The target is a response regulatory domain-containing protein from Burkholderiales.

Target sequence: MVCIVDDDEAIRLATADLVSSLGWDAYAFASAEEFLASACVEQTTCLISDVLMPGLSGLDLHNRLIELGCAPPTILMTAVLSAVPPAEIQAKIKANSIMALLEKPVDAAILAQYLALISGGP

Starting nanobody binder, numbered sequentially along the chain: EVQLVESGGGVVQPGRSLRLSCAASGFTFSDELMHWVRQAPGKGLEWIGNINTNGTAIYNPSLKSLVTISRDDSTNTLYLQMNSLRAEDTAIYYCARLNFYGLPIPSYLDYWGKGTLVTVSS

In silico complex, binder last:
Amino acid sequence: MVCIVDDDEAIRLATADLVSSLGWDAYAFASAEEFLASACVEQTTCLISDVLMPGLSGLDLHNRLIELGCAPPTILMTAVLSAVPPAEIQAKIKANSIMALLEKPVDAAILAQYLALISGGP
Amino acid sequence: EVQLVESGGGVVQPGRSLRLSCAASGFTFSDELMHWVRQAPGKGLEWIGNINTNGTAIYNPSLKSLVTISRDDSTNTLYLQMNSLRAEDTAIYYCARLNFYGLPIPSYLDYWGKGTLVTVSS
């Protein structure tokens, strides 16, 4: 089960459709708080979350899951990705065990590569 | 020059345990998120898990009960403990520092070891 958290409805639906087209069950949430309140938290195989959201950010969400002992492999999405990210941002991502940081809209081939790593291949 | 050298592979009987090591050099190991990945014969790559700079590990849910990742920053060494090994765990095991951005980042590239073969056979 792949869970998607994004406050932008268009991106959330497009991401869920993409994940489904790659052969995964997709469940989508409009906020980190909605996801944390759901029955999906302990069932999540991979989390795809927006970095910047009202309320808890994608990094805050991942930290919360680590504290709960149930953090899944997590891919973060951002609307803006510089070619050379600031060192402070890199350190925060590395400190959070984030699997990847991808630019929106997410490239289907790139997302498929990361999901295939979790499933063990073709 | 970044180098990652895996060791500890070999032939092992089903049901036994094995610990793999990865010696790192050419970068500040304590500042990096590190990964274990494996590839079974004729299969694609399978992500095992990662470990962040604080020592917190996140695992592929399919392997979570079978593996433990740890690190020793004083010796620049990454470890993979595998328990209750099965024939399907036969694979080449790689340690890696993966590029987790979805775009080419000139200062941050994927680095992989040459791998160490684990064969689980009676």

All structures, and every verdict on whether a mutation helps, harms or preserves binding, are computed rather than measured.

## Round 1: E32W and L103I

Is E32W with L103I an upgrade over the starting binder, the first parent? No, it is a predicted downgrade, so the parent stays.

Binder E32 forms a salt bridge with target K94, which the uncharged tryptophan only grazes. I103 loses the leucine's packing against target L81, and binder G102 loses its backbone hydrogen bond to target L101. Either mutation could be responsible.

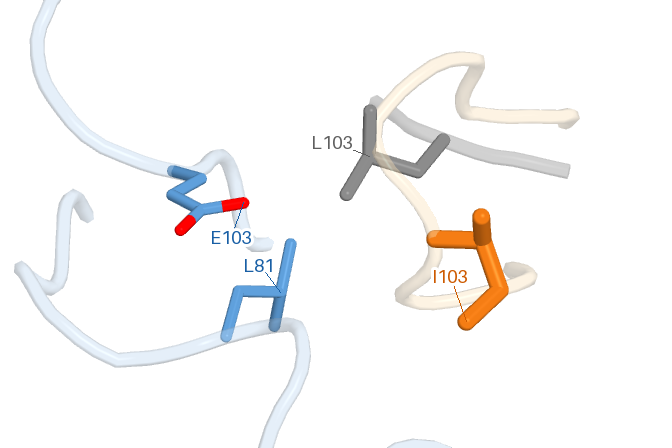
L103I near target L81 and E103, with the old side chain gray, the new one orange and target residues blue. Throughout, dashed lines are the polar contacts of just the one model drawn; only those that persist from model to model count as bonds in the text.

## Round 2: I51V and I58Y

Could I51V with I58Y boost the binder's affinity? No, the pair is predicted to reduce it and is dropped.

Binder position 51 makes no lasting contact either way. Binder I58, in CDR2, rests against target A71, P72, P73 and S97, whereas tyrosine keeps only S97. The ring may be too bulky for this largely nonpolar loop surface.

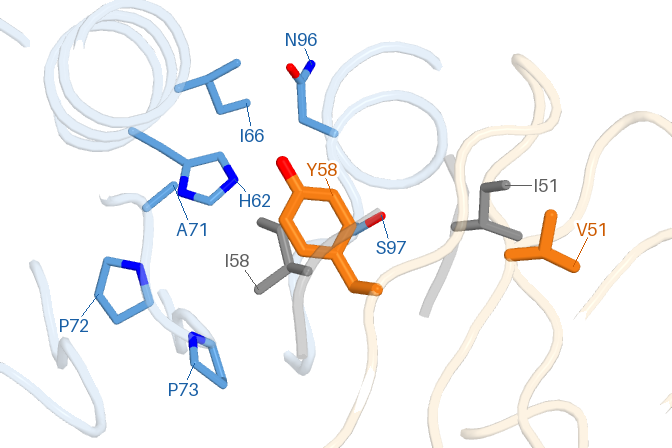
I58Y and I51V, with target I66, A71, P72, P73 and S97.

## Round 3: L33F and Y59R

How do L33F and Y59R change binding? They erode it in the prediction, and the parent stands.

Binder L33, in CDR1, lies against target K94 and S97, but phenylalanine keeps only K94. Binder position 59 merely brushes target P73 before and after. CDR3 also loses packing on target P85 and a backbone bond to target L101, so the larger ring may disturb that loop.

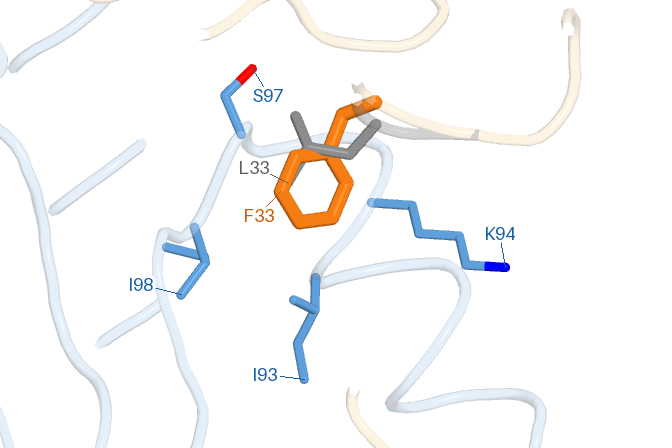
L33F beside target I93, K94, S97 and I98.

## Round 4: N50S and Y101I

If you tried N50S with Y101I, what would you anticipate? A decline in predicted binding, so neither is kept.

Serine preserves binder N50's hydrogen bond to the backbone of target S97. In CDR3, isoleucine gives up Y101's packing against target P85, Q90 and L101, and neighboring F100 loses its backbone bond to target L101. A short, branched side chain probably lacks the ring's reach.

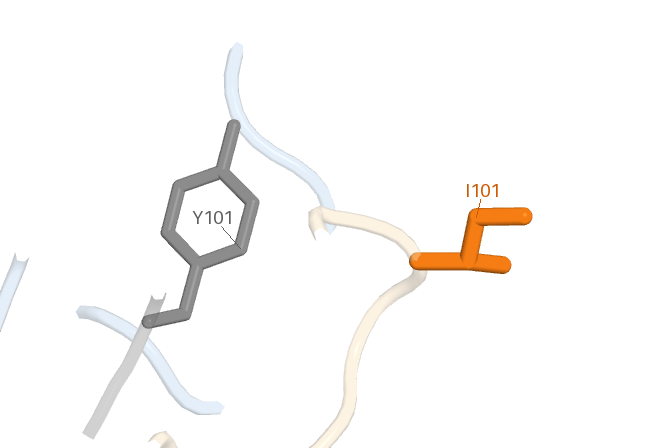
Y101I, with the parent laid onto the new pose and no target residue near enough to draw.

## Round 5: L33W and G102Y

Are L33W and G102Y likely to make the binder stickier? No, it is predicted to be far less sticky, and both are discarded.

In the parent, L33 touches target K94 and S97, and G102 bonds backbone to backbone with target L101. The variant cannot be placed reliably, so its contacts are unknown. Crowding by the two large rings is one possibility.

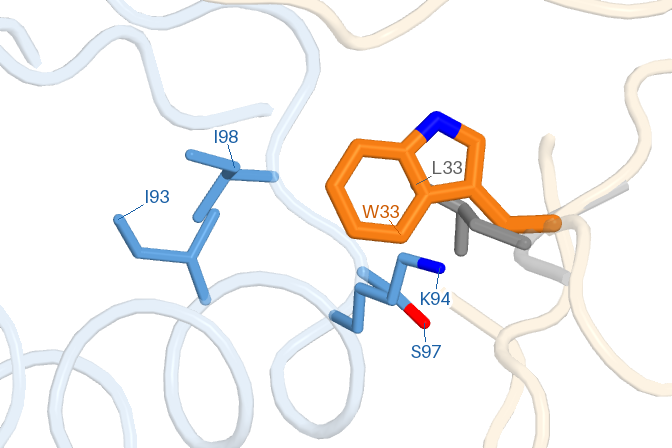
L33W with target I93, K94, S97 and I98.

## Round 6: L103I and Y108G

What would you expect from L103I with Y108G? Expect roughly unchanged binding, which leaves the parent in place.

Binder position 103 trades packing on target L81 for a glancing touch on target Y114, and glycine removes binder Y108's contact with target K94. Neither original contact seems essential. Since L103I is tolerated here, E32W becomes the likelier cause of the decline in round 1.

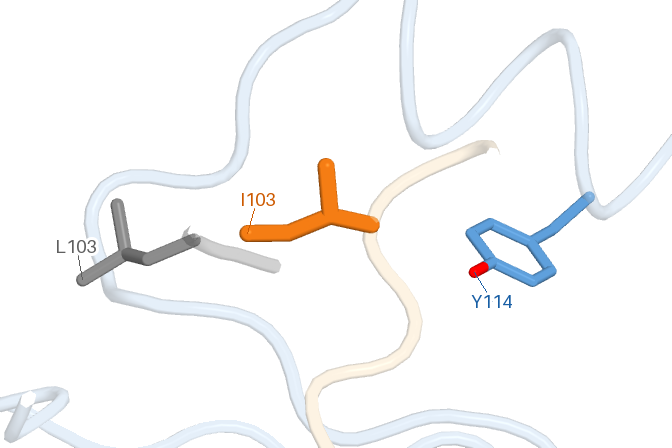
L103I near target Y114, with the parent laid onto the new pose.

## Round 7: N52V and Y101F

Is N52V with Y101F an upgrade over the parent? No, it is a computed downgrade and is set aside.

Binder N52, in CDR2, hydrogen-bonds to target S97 and the backbone of target A95. Valine touches both, but its side chain cannot make those bonds. Binder F101 keeps the tyrosine's contacts and adds target I93, although binder F100 loses its backbone bond to target L101. The missing hydrogen bonds plausibly outweigh the added packing.

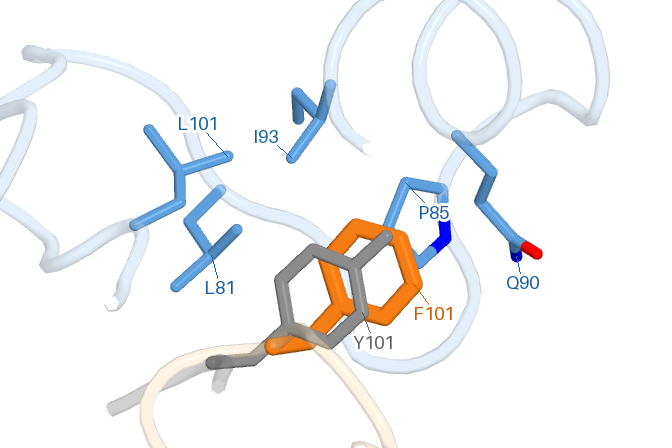
Y101F among target L81, P85, Q90, I93 and L101.

## Round 8: G102P and L103E

Could G102P with L103E strengthen binding? No, predicted binding stays level, and the parent is retained.

Proline, which has no backbone NH, exchanges binder G102's bond to target L101 for packing against target L81 and L102. The new glutamate loses the leucine's contact with target L81, while binder Y108 gains target Y114 and L117. New packing may offset the losses, which include binder F100's backbone bond.

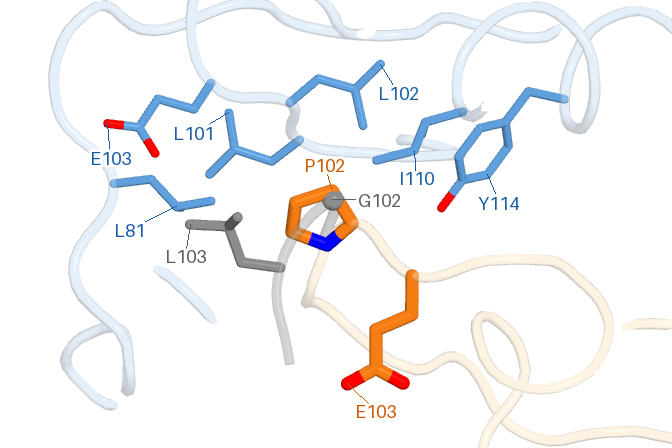
G102P and L103E, with target L81, L101, L102 and Y114.

## Round 9: I58K and Y108Q

What do I58K and Y108Q do to binding? They erode it severely in the prediction, so neither goes forward.

The parent's I58 covers target A71, P72, P73 and S97, and its Y108 leans on target K94. No trustworthy pose emerges for the variant. Because losing Y108 is tolerated in round 6, suspicion falls on placing a charged lysine against a mostly nonpolar patch.

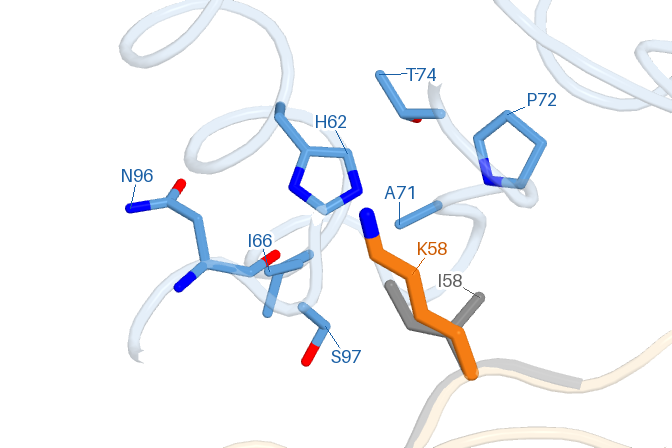
I58K laid onto the parent's pose, near target I66, A71, P72 and S97.

## Round 10: N50L and F100I

What outcome would you anticipate from N50L with F100I? An improvement in predicted binding, and this variant becomes the parent.

In CDR2, L50 replaces a hydrogen bond to the backbone of target S97 with packing against target S97 and M99. Binder I100 loses the phenylalanine's contacts with target I93, M99, A100 and L101. Leucine against methionine is a good hydrophobic match and may explain the gain, though the mutations are not tested separately.

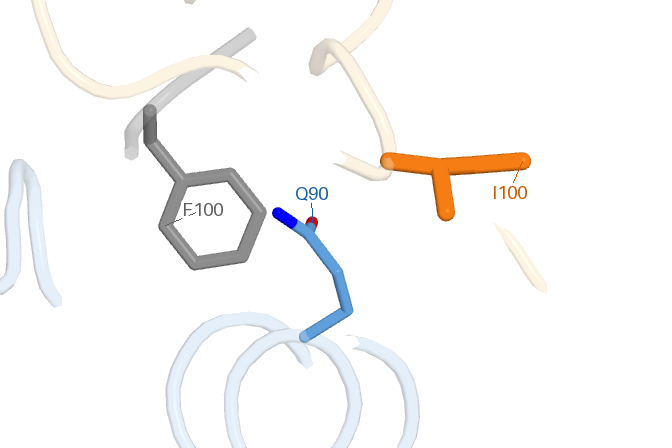
F100I near target Q90, with the previous parent laid onto the new pose.

## Round 11: L33E and N52E

Should L33E with N52E make the binder stickier? No, modelled binding is far weaker, and the parent stays.

Binder L33 packs against target K94 and S97, and binder N52 hydrogen-bonds to that serine. The variant's placement is too uncertain to read contacts from. Despite the nearby lysine, partly burying two carboxylates could be costly.

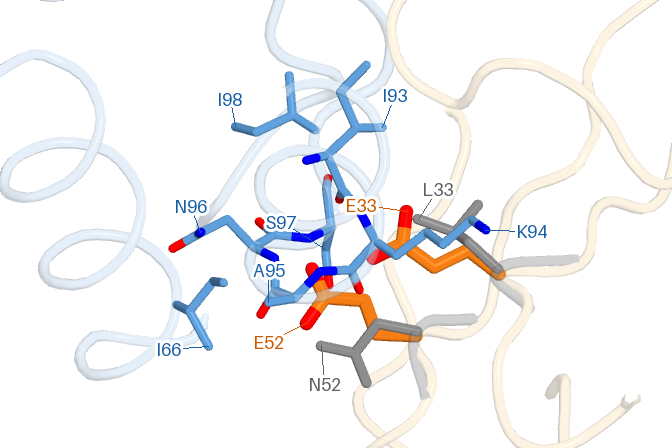
N52E and L33E laid onto the parent's pose, with target K94, A95, S97 and I98.

## Round 12: N52Y and G102R

What would you expect if N52Y and G102R were applied? Expect much weaker binding, so both are dropped.

In this parent G102 has no stable contact, while N52 bonds to target S97. A tyrosine may not fit where the small amide sits, but without a dependable pose that remains a guess, and the arginine may contribute.

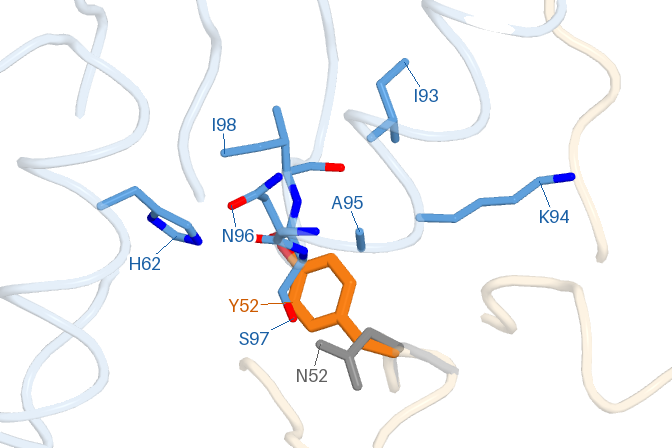
N52Y laid onto the parent's pose, beside target K94, A95, N96 and S97.

## Round 13: I58V and I100F

Is I58V with I100F an upgrade? Yes, it is a predicted upgrade and becomes the parent, with L50 retained.

The smaller binder V58 keeps target A71, P72, P73 and S97 but no longer reaches I66. The restored binder F100 only skims target A100, L101 and Y114, and binder L103 leaves target L81. These contacts do not readily explain the gain.

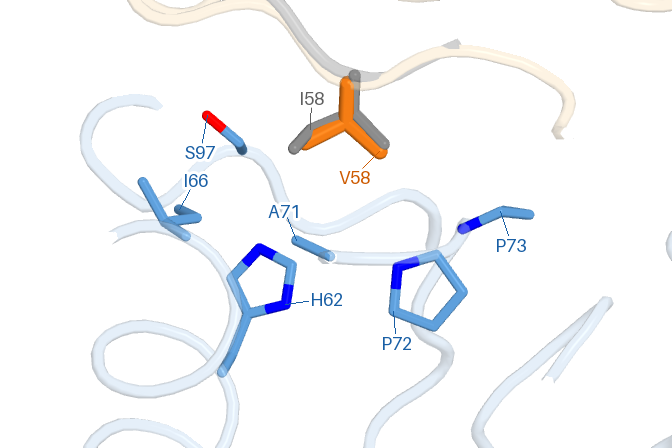
I58V with target I66, A71, P72, P73 and S97.

## Round 14: L33E and G102Y

Could L33E with G102Y raise affinity? No, computed binding falls, and the parent is unchanged.

Binder E33 gains a hydrogen bond to the backbone of target I98 but forfeits the leucine's packing on target K94 and S97. Binder Y102 loses the glycine's backbone bond to target L101, and binder Y101 slips off target Q90. The new bond apparently cannot repay these losses.

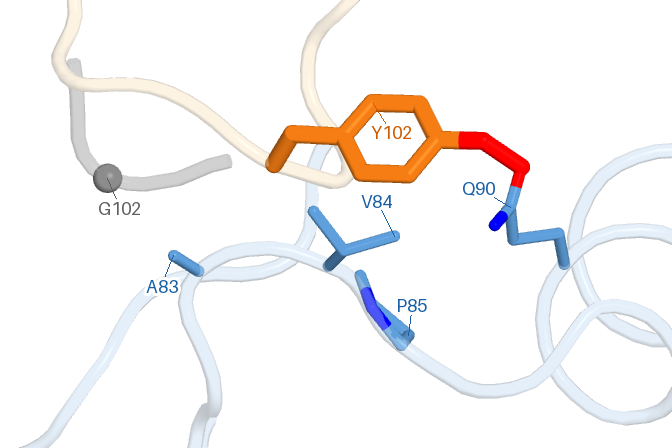
G102Y near target A83, V84, P85 and Q90, with the parent laid onto the new pose.

## Round 15: N52L and I105S

How does binding respond to N52L with I105S? It is predicted to erode sharply, so neither is adopted.

The binder settles into a different pose. Its L52 loses the asparagine's hydrogen bonds to target A95 and S97 and only brushes target M99 and L117. Its S105 loses the isoleucine's packing on target Y114 and backbone bond to target Q113. Removing either anchor might cause the shift.

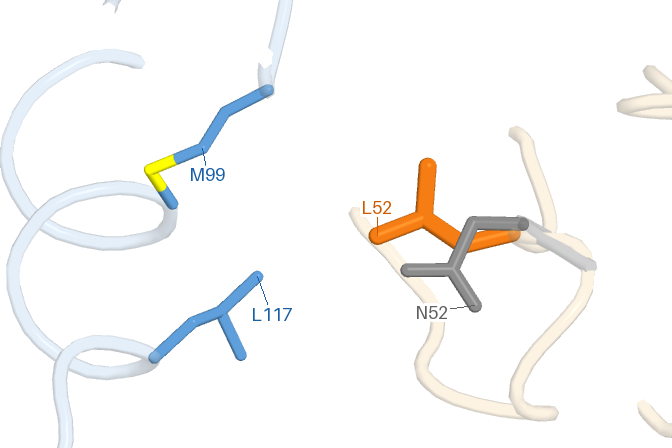
N52L near target M99 and L117, with the parent laid onto the new pose.

## Round 16: T53E and I105V

If you tried T53E with I105V, what would you anticipate? An improvement in predicted binding, and both are carried forward.

Binder E53 still rests against target K94. The backbone bond between the two positions disappears, but binder N52 gains a bond to that lysine's backbone while losing its packing on target A95. Binder V105 packs against target Q113, replacing a backbone bond there and contact with target Y114. Glutamate may benefit from the lysine's positive charge, although no salt bridge appears between them and neither mutation is isolated.

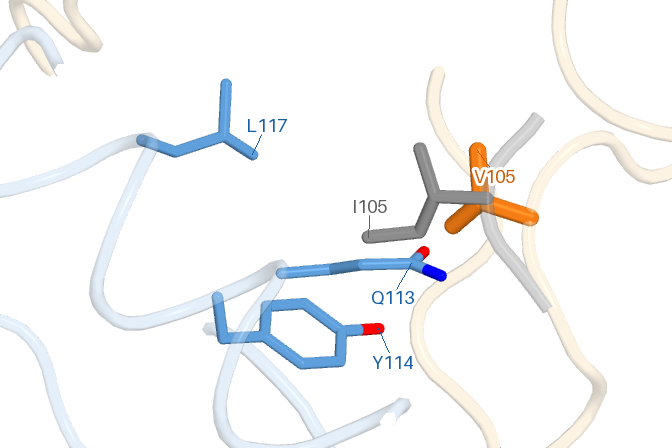
I105V with target Q113, Y114 and L117.

## What this target wants

The best design comes from round 16. It carries N50L, T53E, I58V and I105V, has a confidently modelled interface, and is predicted to bind far better than the start.

Final sequence: EVQLVESGGGVVQPGRSLRLSCAASGFTFSDELMHWVRQAPGKGLEWIGLINENGTAVYNPSLKSLVTISRDDSTNTLYLQMNSLRAEDTAIYYCARLNFYGLPVPSYLDYWGKGTLVTVSS

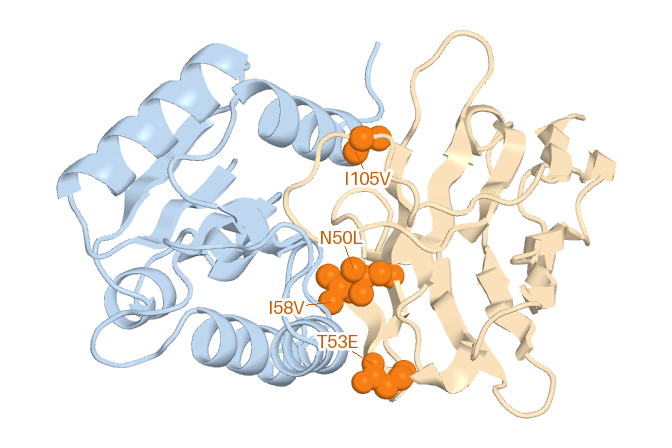
The whole final complex, with the target pale blue, the binder pale orange and side chains that differ from the start as orange spheres.

The predictions favor a close fit to the target stretch from K94 to M99. On the binder, that means E32 for the salt bridge, leucines at 33 and 50 for packing, and N52 for hydrogen bonds, with glutamate accepted at 53. Every variant replacing L33 or N52 fares worse, though always with a second mutation present.

Beside target P72, they favor a compact nonpolar residue at binder position 58. In CDR3, they favor an aromatic residue at 101 against target P85. The best design also keeps binder F100 and G102, whose backbones pair with target L101, and sets V105 against target Q113. Binder positions 103 and 108 appear more forgiving. Framework residues, notably binder W47 against target P73, M99 and L117, carry more of the interface but are never varied.

The predictions argue against large rings or charge at binder positions 33 and 58, against losing the acid at 32 or the amide at 52, and against tyrosine or arginine at 102, where proline is tolerated.